A tyrosine on a helix of proteasome activator complex subunit 2 stands out in this site: the starting design, a 73-residue helical minibinder, both rests against it and hydrogen bonds to its backbone. To one side the target offers a proline, an isoleucine and a second tyrosine, and to the other two glutamates and an arginine.

Target sequence: MAKPCGVRLSGEALKQVDVFRQNLFQEAEEFLYRFLPQKIIYLNQLLQEDSFNVTDLNSLRAPLDIPIPDPPPKDDEMETDKQEKKEVPKCGFLPGNEKVLALLALVKPEVWTLKEKCILVITWIQHLIPKIEDGNDFGVAIQEKVLERVNAVKTKVEAFQTTISKYFSERGDAVAKASKETHVMDYRALVHERDEAVYGDLRAMVLDLRAFYAELYHIISSNLEKIVNPKGEEKPSMY

Starting binder: MSREEIRAEAYRIIAELAEALGLDDEVVQVLRFHADNGGGINRMYYRDLAEKAKDRPEIRARLQKVYEESRKQ

Predicted starting complex, target first:
Amino acid sequence: MAKPCGVRLSGEALKQVDVFRQNLFQEAEEFLYRFLPQKIIYLNQLLQEDSFNVTDLNSLRAPLDIPIPDPPPKDDEMETDKQEKKEVPKCGFLPGNEKVLALLALVKPEVWTLKEKCILVITWIQHLIPKIEDGNDFGVAIQEKVLERVNAVKTKVEAFQTTISKYFSERGDAVAKASKETHVMDYRALVHERDEAVYGDLRAMVLDLRAFYAELYHIISSNLEKIVNPKGEEKPSMY
Amino acid sequence: MSREEIRAEAYRIIAELAEALGLDDEVVQVLRFHADNGGGINRMYYRDLAEKAKDRPEIRARLQKVYEESRKQ
């Protein structure tokens, strides 16, 4: 039945699809049973680090090498406005906040990793959804609800990547403004406020990542028999 | 005993046996995590431990008993 245009019995194509499916199952098992618990344990340890438990927010401040201009003289006018303008020193290289950058180096990989794991789980479950319509839809409805929940986690994690990008953009703008309007102390204060805010955001992200791993664990574990075998009553002693 | 209690007890025994085999603390902590959080029995852990226990017949016998008990429910 397969000779010309129908199903040709391509042993090579069938083997490649089967290897791909088995690799997905192995990766999903490794995620659920080894990786996910290890990550919750690690994120708990991370939340105990002194760098995530700052008690004095002023300790987060980075030096801001923008010269403070001399006070203007009493309003004696203006004979000076033409020839005696003091040249304001140019700012040199203005580095980022090293303490915040160190925390970002810890958090960014974890954000990226959970996003990749969500993609793994979504791909795995999508390959488990049967294509044959036979009216036995309860297990497929469970698979689809689990997919919806995993996609919601993925979307929240993607928002963290956006928050991180915004920090750099907004801090950069604040530093640029402070370096142009050197006499306005509020622009310098704004740089420090951005650093304090992102510290709070980064700590909240770690708490959320831990909660997301716990949510994925419970959703997948509680529904694993129907995720793996949506149509049957097979005897699934293992997943 | 409920299904969840059977699974939790199996993981506790497997964690004890993994510790007795000298496996990494991370492996033991993961097994204890599953015991505390209601994880299902995974053949991957049974196979790994059985291979590492091939020279320890008492441990291998306990692994087999735990595996068989978990399959009944």

All structures and outcomes here are computed rather than measured, with shifts in binding reflecting how a structure prediction model rates each variant's interface.

## Trial 1

Phe33Leu+Met44Arg+Tyr45Ala alters three binder contacts: Phe33 lies against target Pro37, Ile40 and Tyr217, Met44 against target Arg34, and Tyr45 against target Tyr33, whose backbone it hydrogen bonds. Computed binding goes down. The variant has no reliable pose; losing two rings and putting a positive charge near target Arg34 could both contribute.

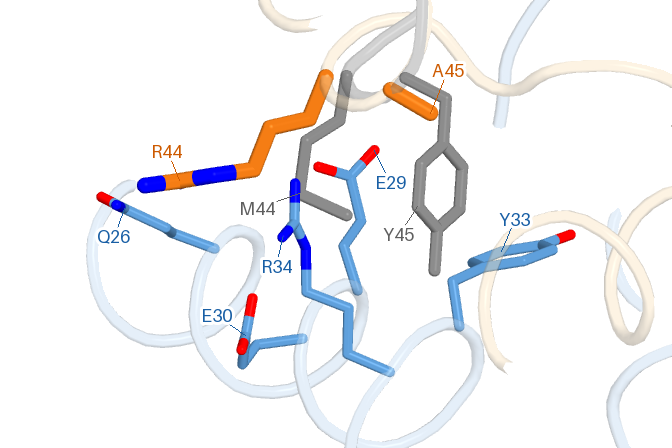
Met44Arg+Tyr45Ala on the earlier pose near target Glu30, Tyr33 and Arg34, with old side chains gray, new ones orange and target residues blue. Each close-up shows one of several predicted models, with close polar atoms joined by dashes; the discussion ignores those that don't recur across predictions.

## Trial 2

Arg7Val+Gly39Asp+Met44Gln replaces binder Arg7, salt-bridged to target Glu225, Gly39, whose backbone hydrogen bonds to target Tyr217, and Met44, beside target Arg34. The combination is predicted to be deleterious. Its placement is uncertain, and no single change can be blamed.

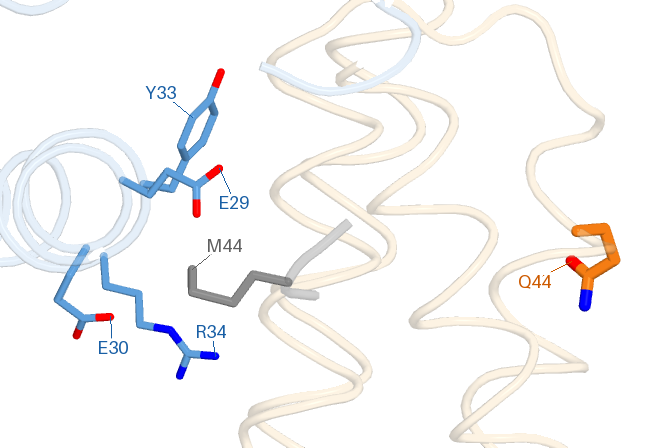
Met44Gln on the earlier pose, near target Glu29, Glu30, Tyr33 and Arg34.

## Trial 3

Glu26Ser shortens a binder side chain that only grazes target Gln38. The change is predicted to be neutral and is not kept. Serine makes no lasting contact, suggesting that the original touch contributes little.

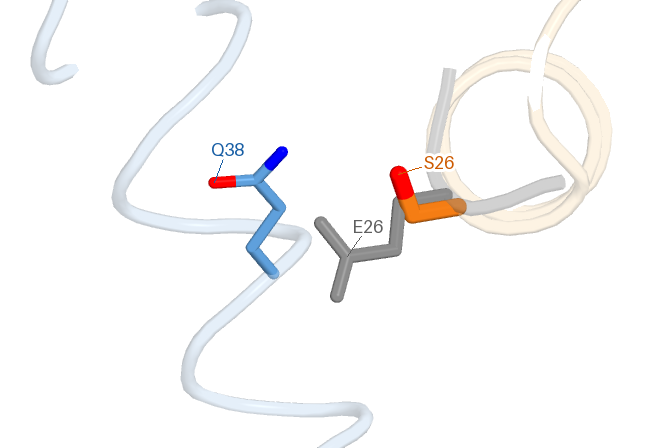
Glu26Ser beside target Gln38.

## Trial 4

Met44Phe puts a ring on the binder's third helix, where methionine leans on target Arg34. It outperforms the start in silico and becomes the best design so far. Phe44 lies against target Glu29, Glu30 and Tyr33, and the pose shifts, costing binder Gly39 its hydrogen bond to target Tyr217 and binder Asp48 its salt bridge to target Arg34. The broad, rigid ring plausibly packs well enough to outweigh both losses.

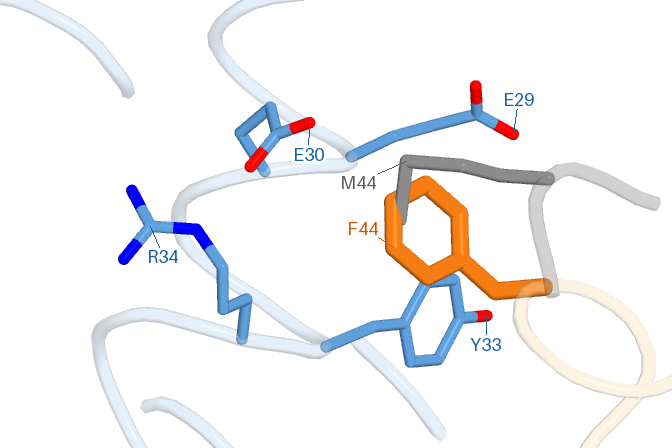
Met44Phe among target Glu29, Glu30, Tyr33 and Arg34.

## Trial 5

Arg71Lys keeps the positive charge at a position on the binder's fourth helix with no persistent target contact. Computed binding drops sharply. No dependable pose emerges, and the contacts do not explain the loss.

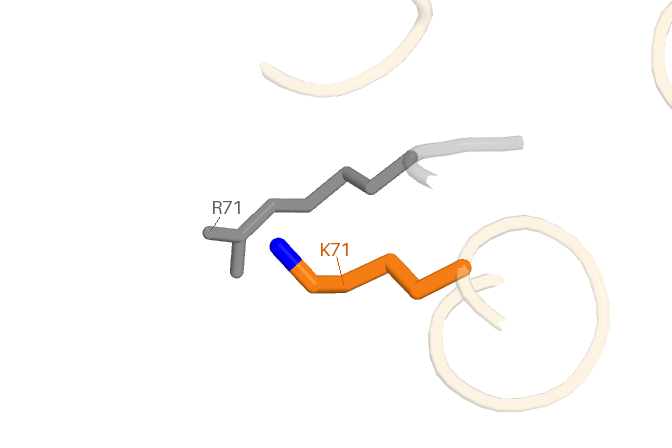
Arg71Lys on the earlier pose, with no target residue close enough to draw.

## Trial 6

Phe33Ile+Phe44Trp+Tyr45Phe changes three binder rings: Phe33 on target Pro37, Ile40 and Tyr217, Phe44 on target Glu29, Glu30 and Tyr33, and Tyr45 on target Tyr33. The variant is expected to be a much weaker binder. It cannot be placed reliably; the lost ring at 33, added bulk at 44 and missing hydroxyl at 45 are all possible causes.

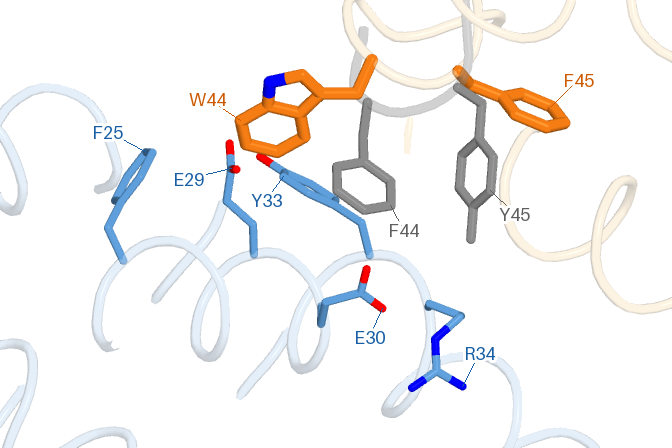
Phe44Trp+Tyr45Phe on the earlier pose, near target Glu29, Glu30 and Tyr33.

## Trial 7

Glu26Asp+Phe33Ile+Tyr45Lys alters binder Glu26, now hydrogen bonded to target Gln38, along with the rings covering target Pro37 and Tyr33. It underperforms badly in silico. The pose is unresolved, but neither isoleucine nor lysine offers a flat aromatic face, which may matter here.

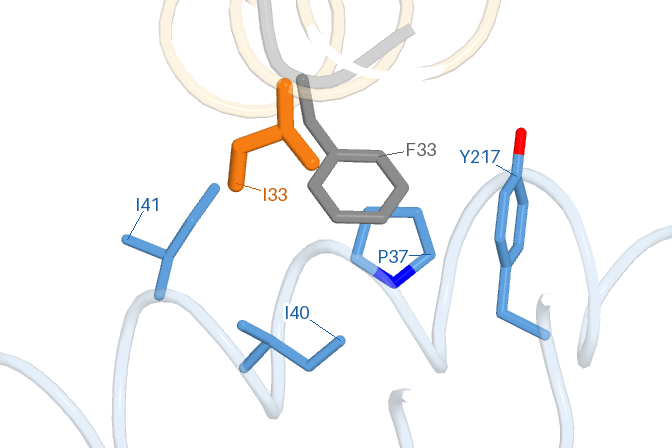
Phe33Ile on the earlier pose, near target Pro37, Ile40 and Tyr217.

## Trial 8

Phe33Val+His34Ser+Phe44Gln replaces both of the binder's interface phenylalanines and its His34, which hydrogen bonds to target Tyr217 and the backbone of target Tyr33. The set is predicted to be strongly deleterious. No clear binding mode remains, perhaps because much nonpolar surface is gone and serine is too short to reach both partners.

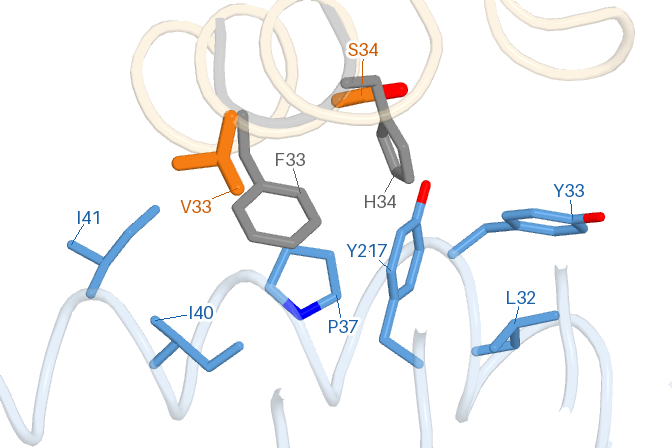
Phe33Val+His34Ser on the earlier pose, near target Tyr33, Pro37, Ile40 and Tyr217.

## Trial 9

Gln29Ser+His34Val+Asn37Ile runs along the binder's second helix, where Gln29 meets target Ile41, His34 links the two target tyrosines, and Asn37 brushes target Tyr217. Computed binding falls steeply. The pose is doubtful; valine's inability to make the histidine's hydrogen bonds is one likely factor.

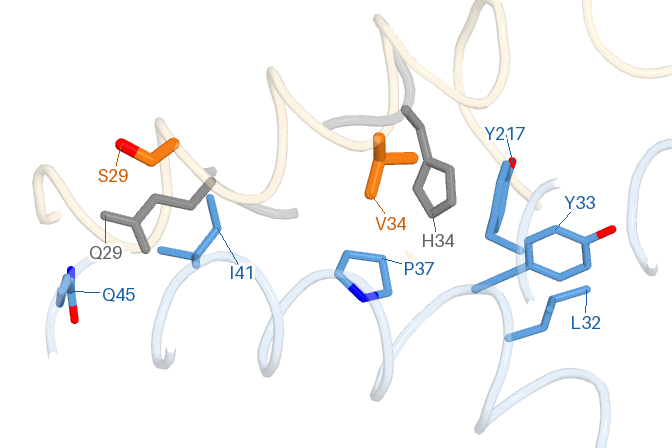
Gln29Ser+His34Val with target Tyr33, Ile41 and Tyr217.

## Trial 10

Val30Tyr+Phe33Val+His34Val changes binder Val30 and Phe33, both against target Pro37, and His34, between target Tyr33 and Tyr217. A far weaker binder is expected. Without a trustworthy pose, crowding at 30, lost packing at 33 and lost hydrogen bonds at 34 remain conjectures.

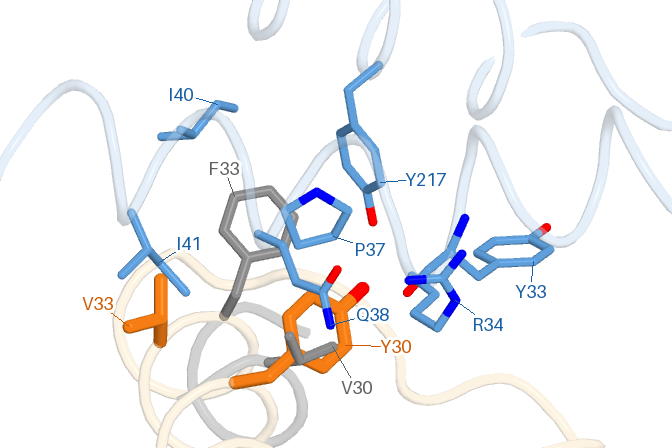
Val30Tyr+Phe33Val on the earlier pose, near target Pro37, Gln38, Ile40 and Tyr217.

## Trial 11

His34Asn alone replaces the binder histidine that touches and hydrogen bonds to target Tyr33 and Tyr217. Computed binding is about level, so the best design so far retains histidine. Asparagine preserves both hydrogen bonds but gives up packing against target Tyr217, suggesting that the polar links matter more than the ring.

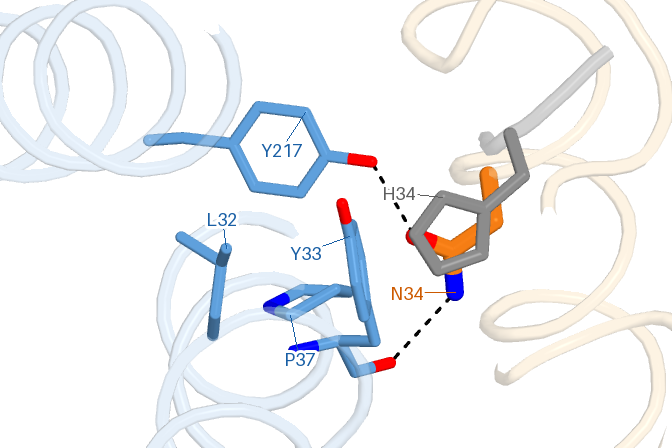
His34Asn with target Leu32, Tyr33, Pro37 and Tyr217.

## Trial 12

Val27Asp+Asn42Ser+Tyr45Leu alters binder Val27, which has no regular target partner, and Asn42 and Tyr45, both against target Tyr33, with Tyr45 also bonded to its backbone. The combination is predicted to be beneficial, and all three changes carry forward.

Binder Asp27 forms a salt bridge with target Arg34, while Ser42 loses contact and Leu45 only skims target Tyr33. Binder Phe44 gains target Leu32 and Leu224, and Val30 moves from target Pro37 to target Tyr33. The charge pair and added nonpolar packing may explain the gain, though no change is isolated.

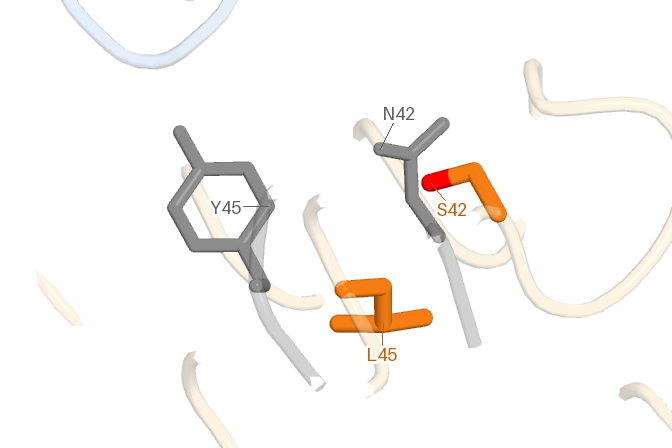
Asn42Ser+Tyr45Leu with the old binder laid onto the new pose and no target residue close enough to draw.

## Trial 13

Leu31Met+Phe33Tyr+Asn37Trp changes binder Leu31, lightly touching target Tyr33, Phe33, on target Pro37, Ile40 and Tyr217, and Asn37, on target Tyr217. The variant underperforms by a wide margin in silico. Yet contacts grow: the new tyrosine adds target Leu36, and the tryptophan adds target His218. The contacts do not explain the loss, although burying a hydroxyl or accommodating tryptophan could be costly.

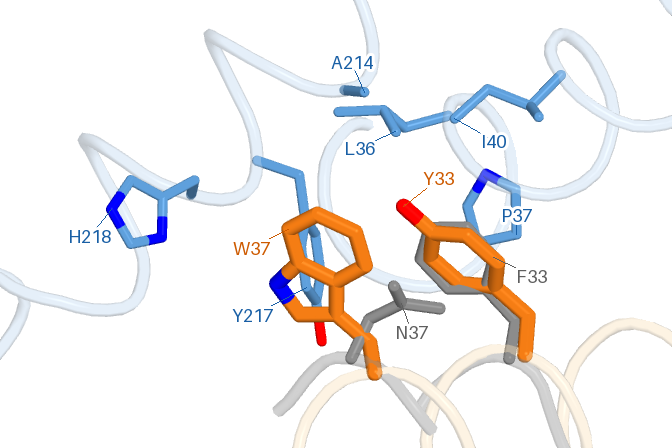
Phe33Tyr+Asn37Trp with target Leu36, Pro37, Ile40, Tyr217 and His218.

## Trial 14

Leu23Glu puts a charge at a binder loop position that makes no sustained target contact. The change is predicted to be highly deleterious. The binder has no well-defined pose, and no lost contact at this position accounts for that.

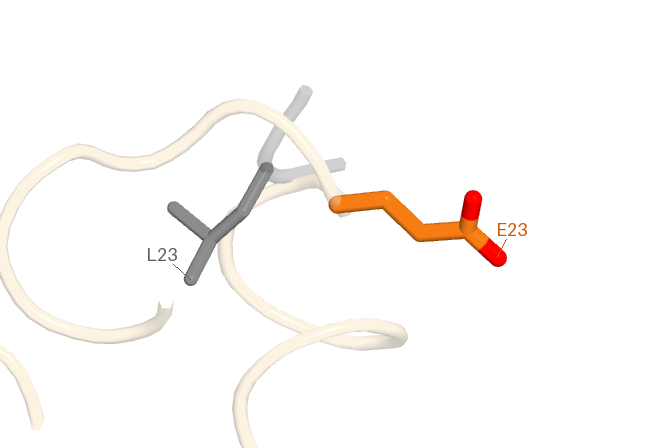
Leu23Glu on the earlier pose, with no target residue within drawing range.

## Trial 15

Leu23Glu+His34Asn+Ser70Tyr combines changes at binder Leu23 and Ser70, neither in steady contact, with one at His34, bonded to target Tyr33 and Tyr217. Computed binding goes up greatly, making this the best design so far.

Binder Asn34 keeps both hydrogen bonds, while Glu23 and Tyr70 find no lasting partner. The pose shifts: binder Val30 returns from target Tyr33 to target Pro37, and binder Ser42 meets target Glu29 and hydrogen bonds to target Glu30. Binder Asp27 loses its salt bridge, and Phe44 leaves target Leu32.

Alone, Leu23Glu is predicted to be very harmful, His34Asn is neutral in an earlier design, and Ser70Tyr is untested. The gain may therefore come from the combination and its altered pose.

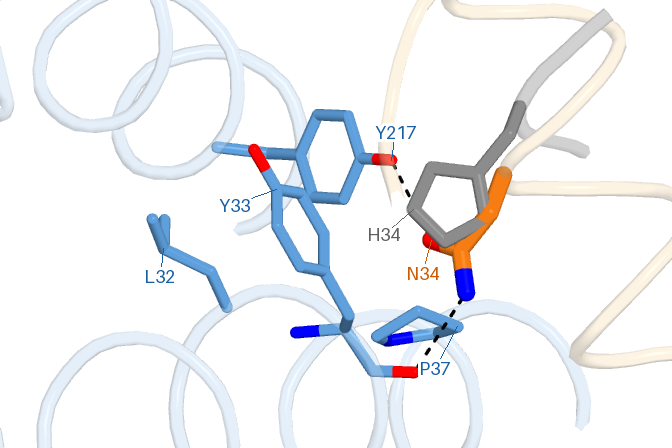
His34Asn near target Leu32, Tyr33, Pro37 and Tyr217.

## Trial 16

Val30His places a larger, polar ring where the binder's valine nestles against target Pro37 and Gln38. This is expected to be a much weaker binder. It adopts a different pose, with the histidine hydrogen bonding to target Asp208 and touching target Ala211. Histidine probably fits poorly into the space valine occupies.

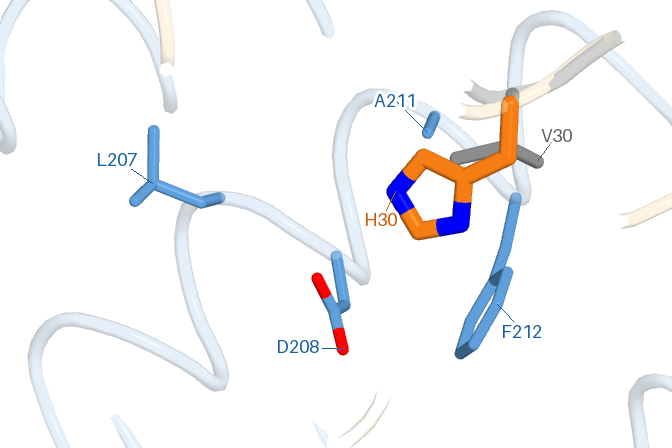
Val30His near target Asp208 and Ala211, with the old binder laid onto the new pose.

## Trial 17

Asn34Met+Asn37His+Asp48Tyr replaces binder Asn34, bonded to both target tyrosines, Asn37, against target Tyr217 and His218, and Asp48, again salt-bridged to target Arg34. Computed binding plunges. The pose is uncertain, but methionine cannot reproduce those hydrogen bonds, nor tyrosine the charge pair, and either loss could contribute.

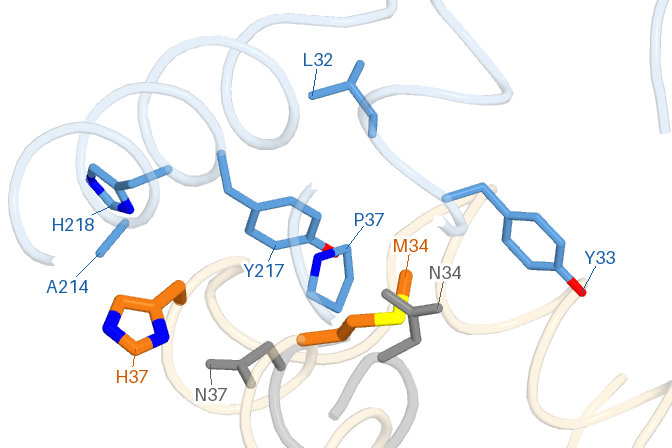
Asn34Met+Asn37His with target Tyr33, Tyr217 and His218.

## Trial 18

Gln29Gly+Ser42Phe+Asp48Gln alters binder Gln29, on target Ile41, Ser42, on target Glu29 and Glu30, and Asp48, paired with target Arg34. The set is predicted to be severely deleterious. Gly29 and Gln48 retain only glancing contacts, and Phe42 has no stable one. Binder Phe44 gains packing on target Glu29 and Tyr33, but the hydrogen bonds from binder positions 42 to 44 to target Gln26 and Glu30 vanish. Losing this network and the salt bridge probably outweighs that packing.

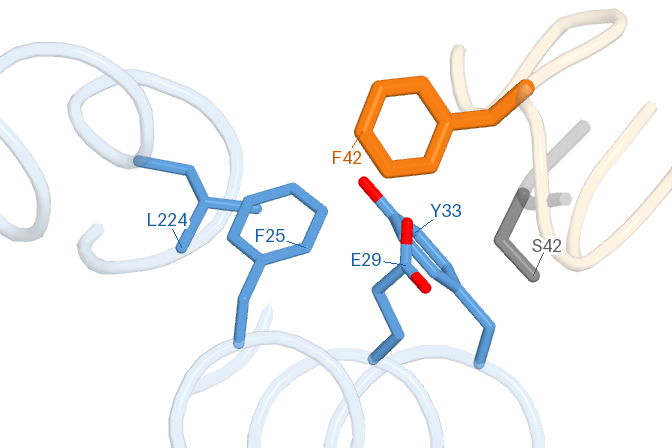
Ser42Phe near target Phe25, Glu29, Tyr33 and Leu224, with the old binder laid onto the new pose.

## What the target wants

The best design overall comes from trial 15 and is predicted to bind far better than the start. It carries Leu23Glu+Val27Asp+His34Asn+Asn42Ser+Met44Phe+Tyr45Leu+Ser70Tyr, and its interface is modelled with confidence.

Final binder: MSREEIRAEAYRIIAELAEALGEDDEDVQVLRFNADNGGGISRFLYRDLAEKAKDRPEIRARLQKVYEEYRKQ

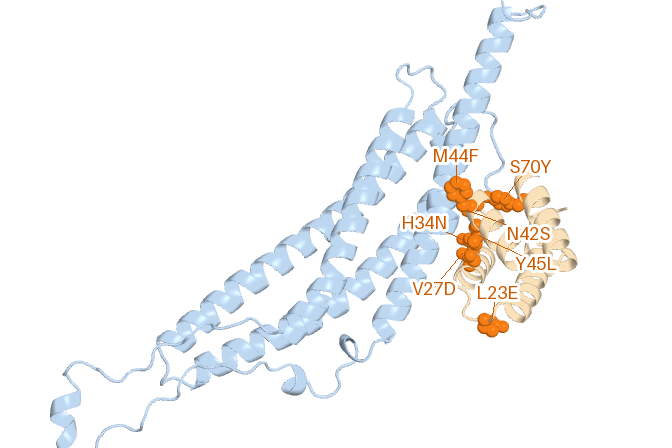
The whole final complex, with the target pale blue, the binder pale orange and side chains that differ from the start as orange spheres.

On the binder's second helix, the predictions favor a compact nonpolar valine at 30 against target Pro37 and Gln38, and phenylalanine at 33 over target Pro37, Ile40 and Tyr217. Position 34 suits asparagine or histidine, each able to hydrogen bond to target Tyr217 and the backbone of target Tyr33. Binder Gln29 and Asn37 flank this core, the first on target Ile41 and the second on target Tyr217 and His218.

Toward the charged side of the site, they favor phenylalanine at binder position 44, the only change predicted to be beneficial alone. In the final pose, the binder's small polar Ser42 and the backbones of its Arg43 and Phe44 hydrogen bond to target Glu30, with Arg43 also bonding to target Gln26. Binder Asp48 pairs with target Arg34, and binder Arg71 with target Glu29.

The predictions disfavor bulky rings at binder positions 30, 37 and 42, replacing Phe33, losing the hydrogen bonds at 34 and removing the charge at 48. Apart from Val30His, these warnings rest on combined changes. Positions without steady contacts also need care, since Arg71Lys and Leu23Glu each sharply lower computed binding when made alone.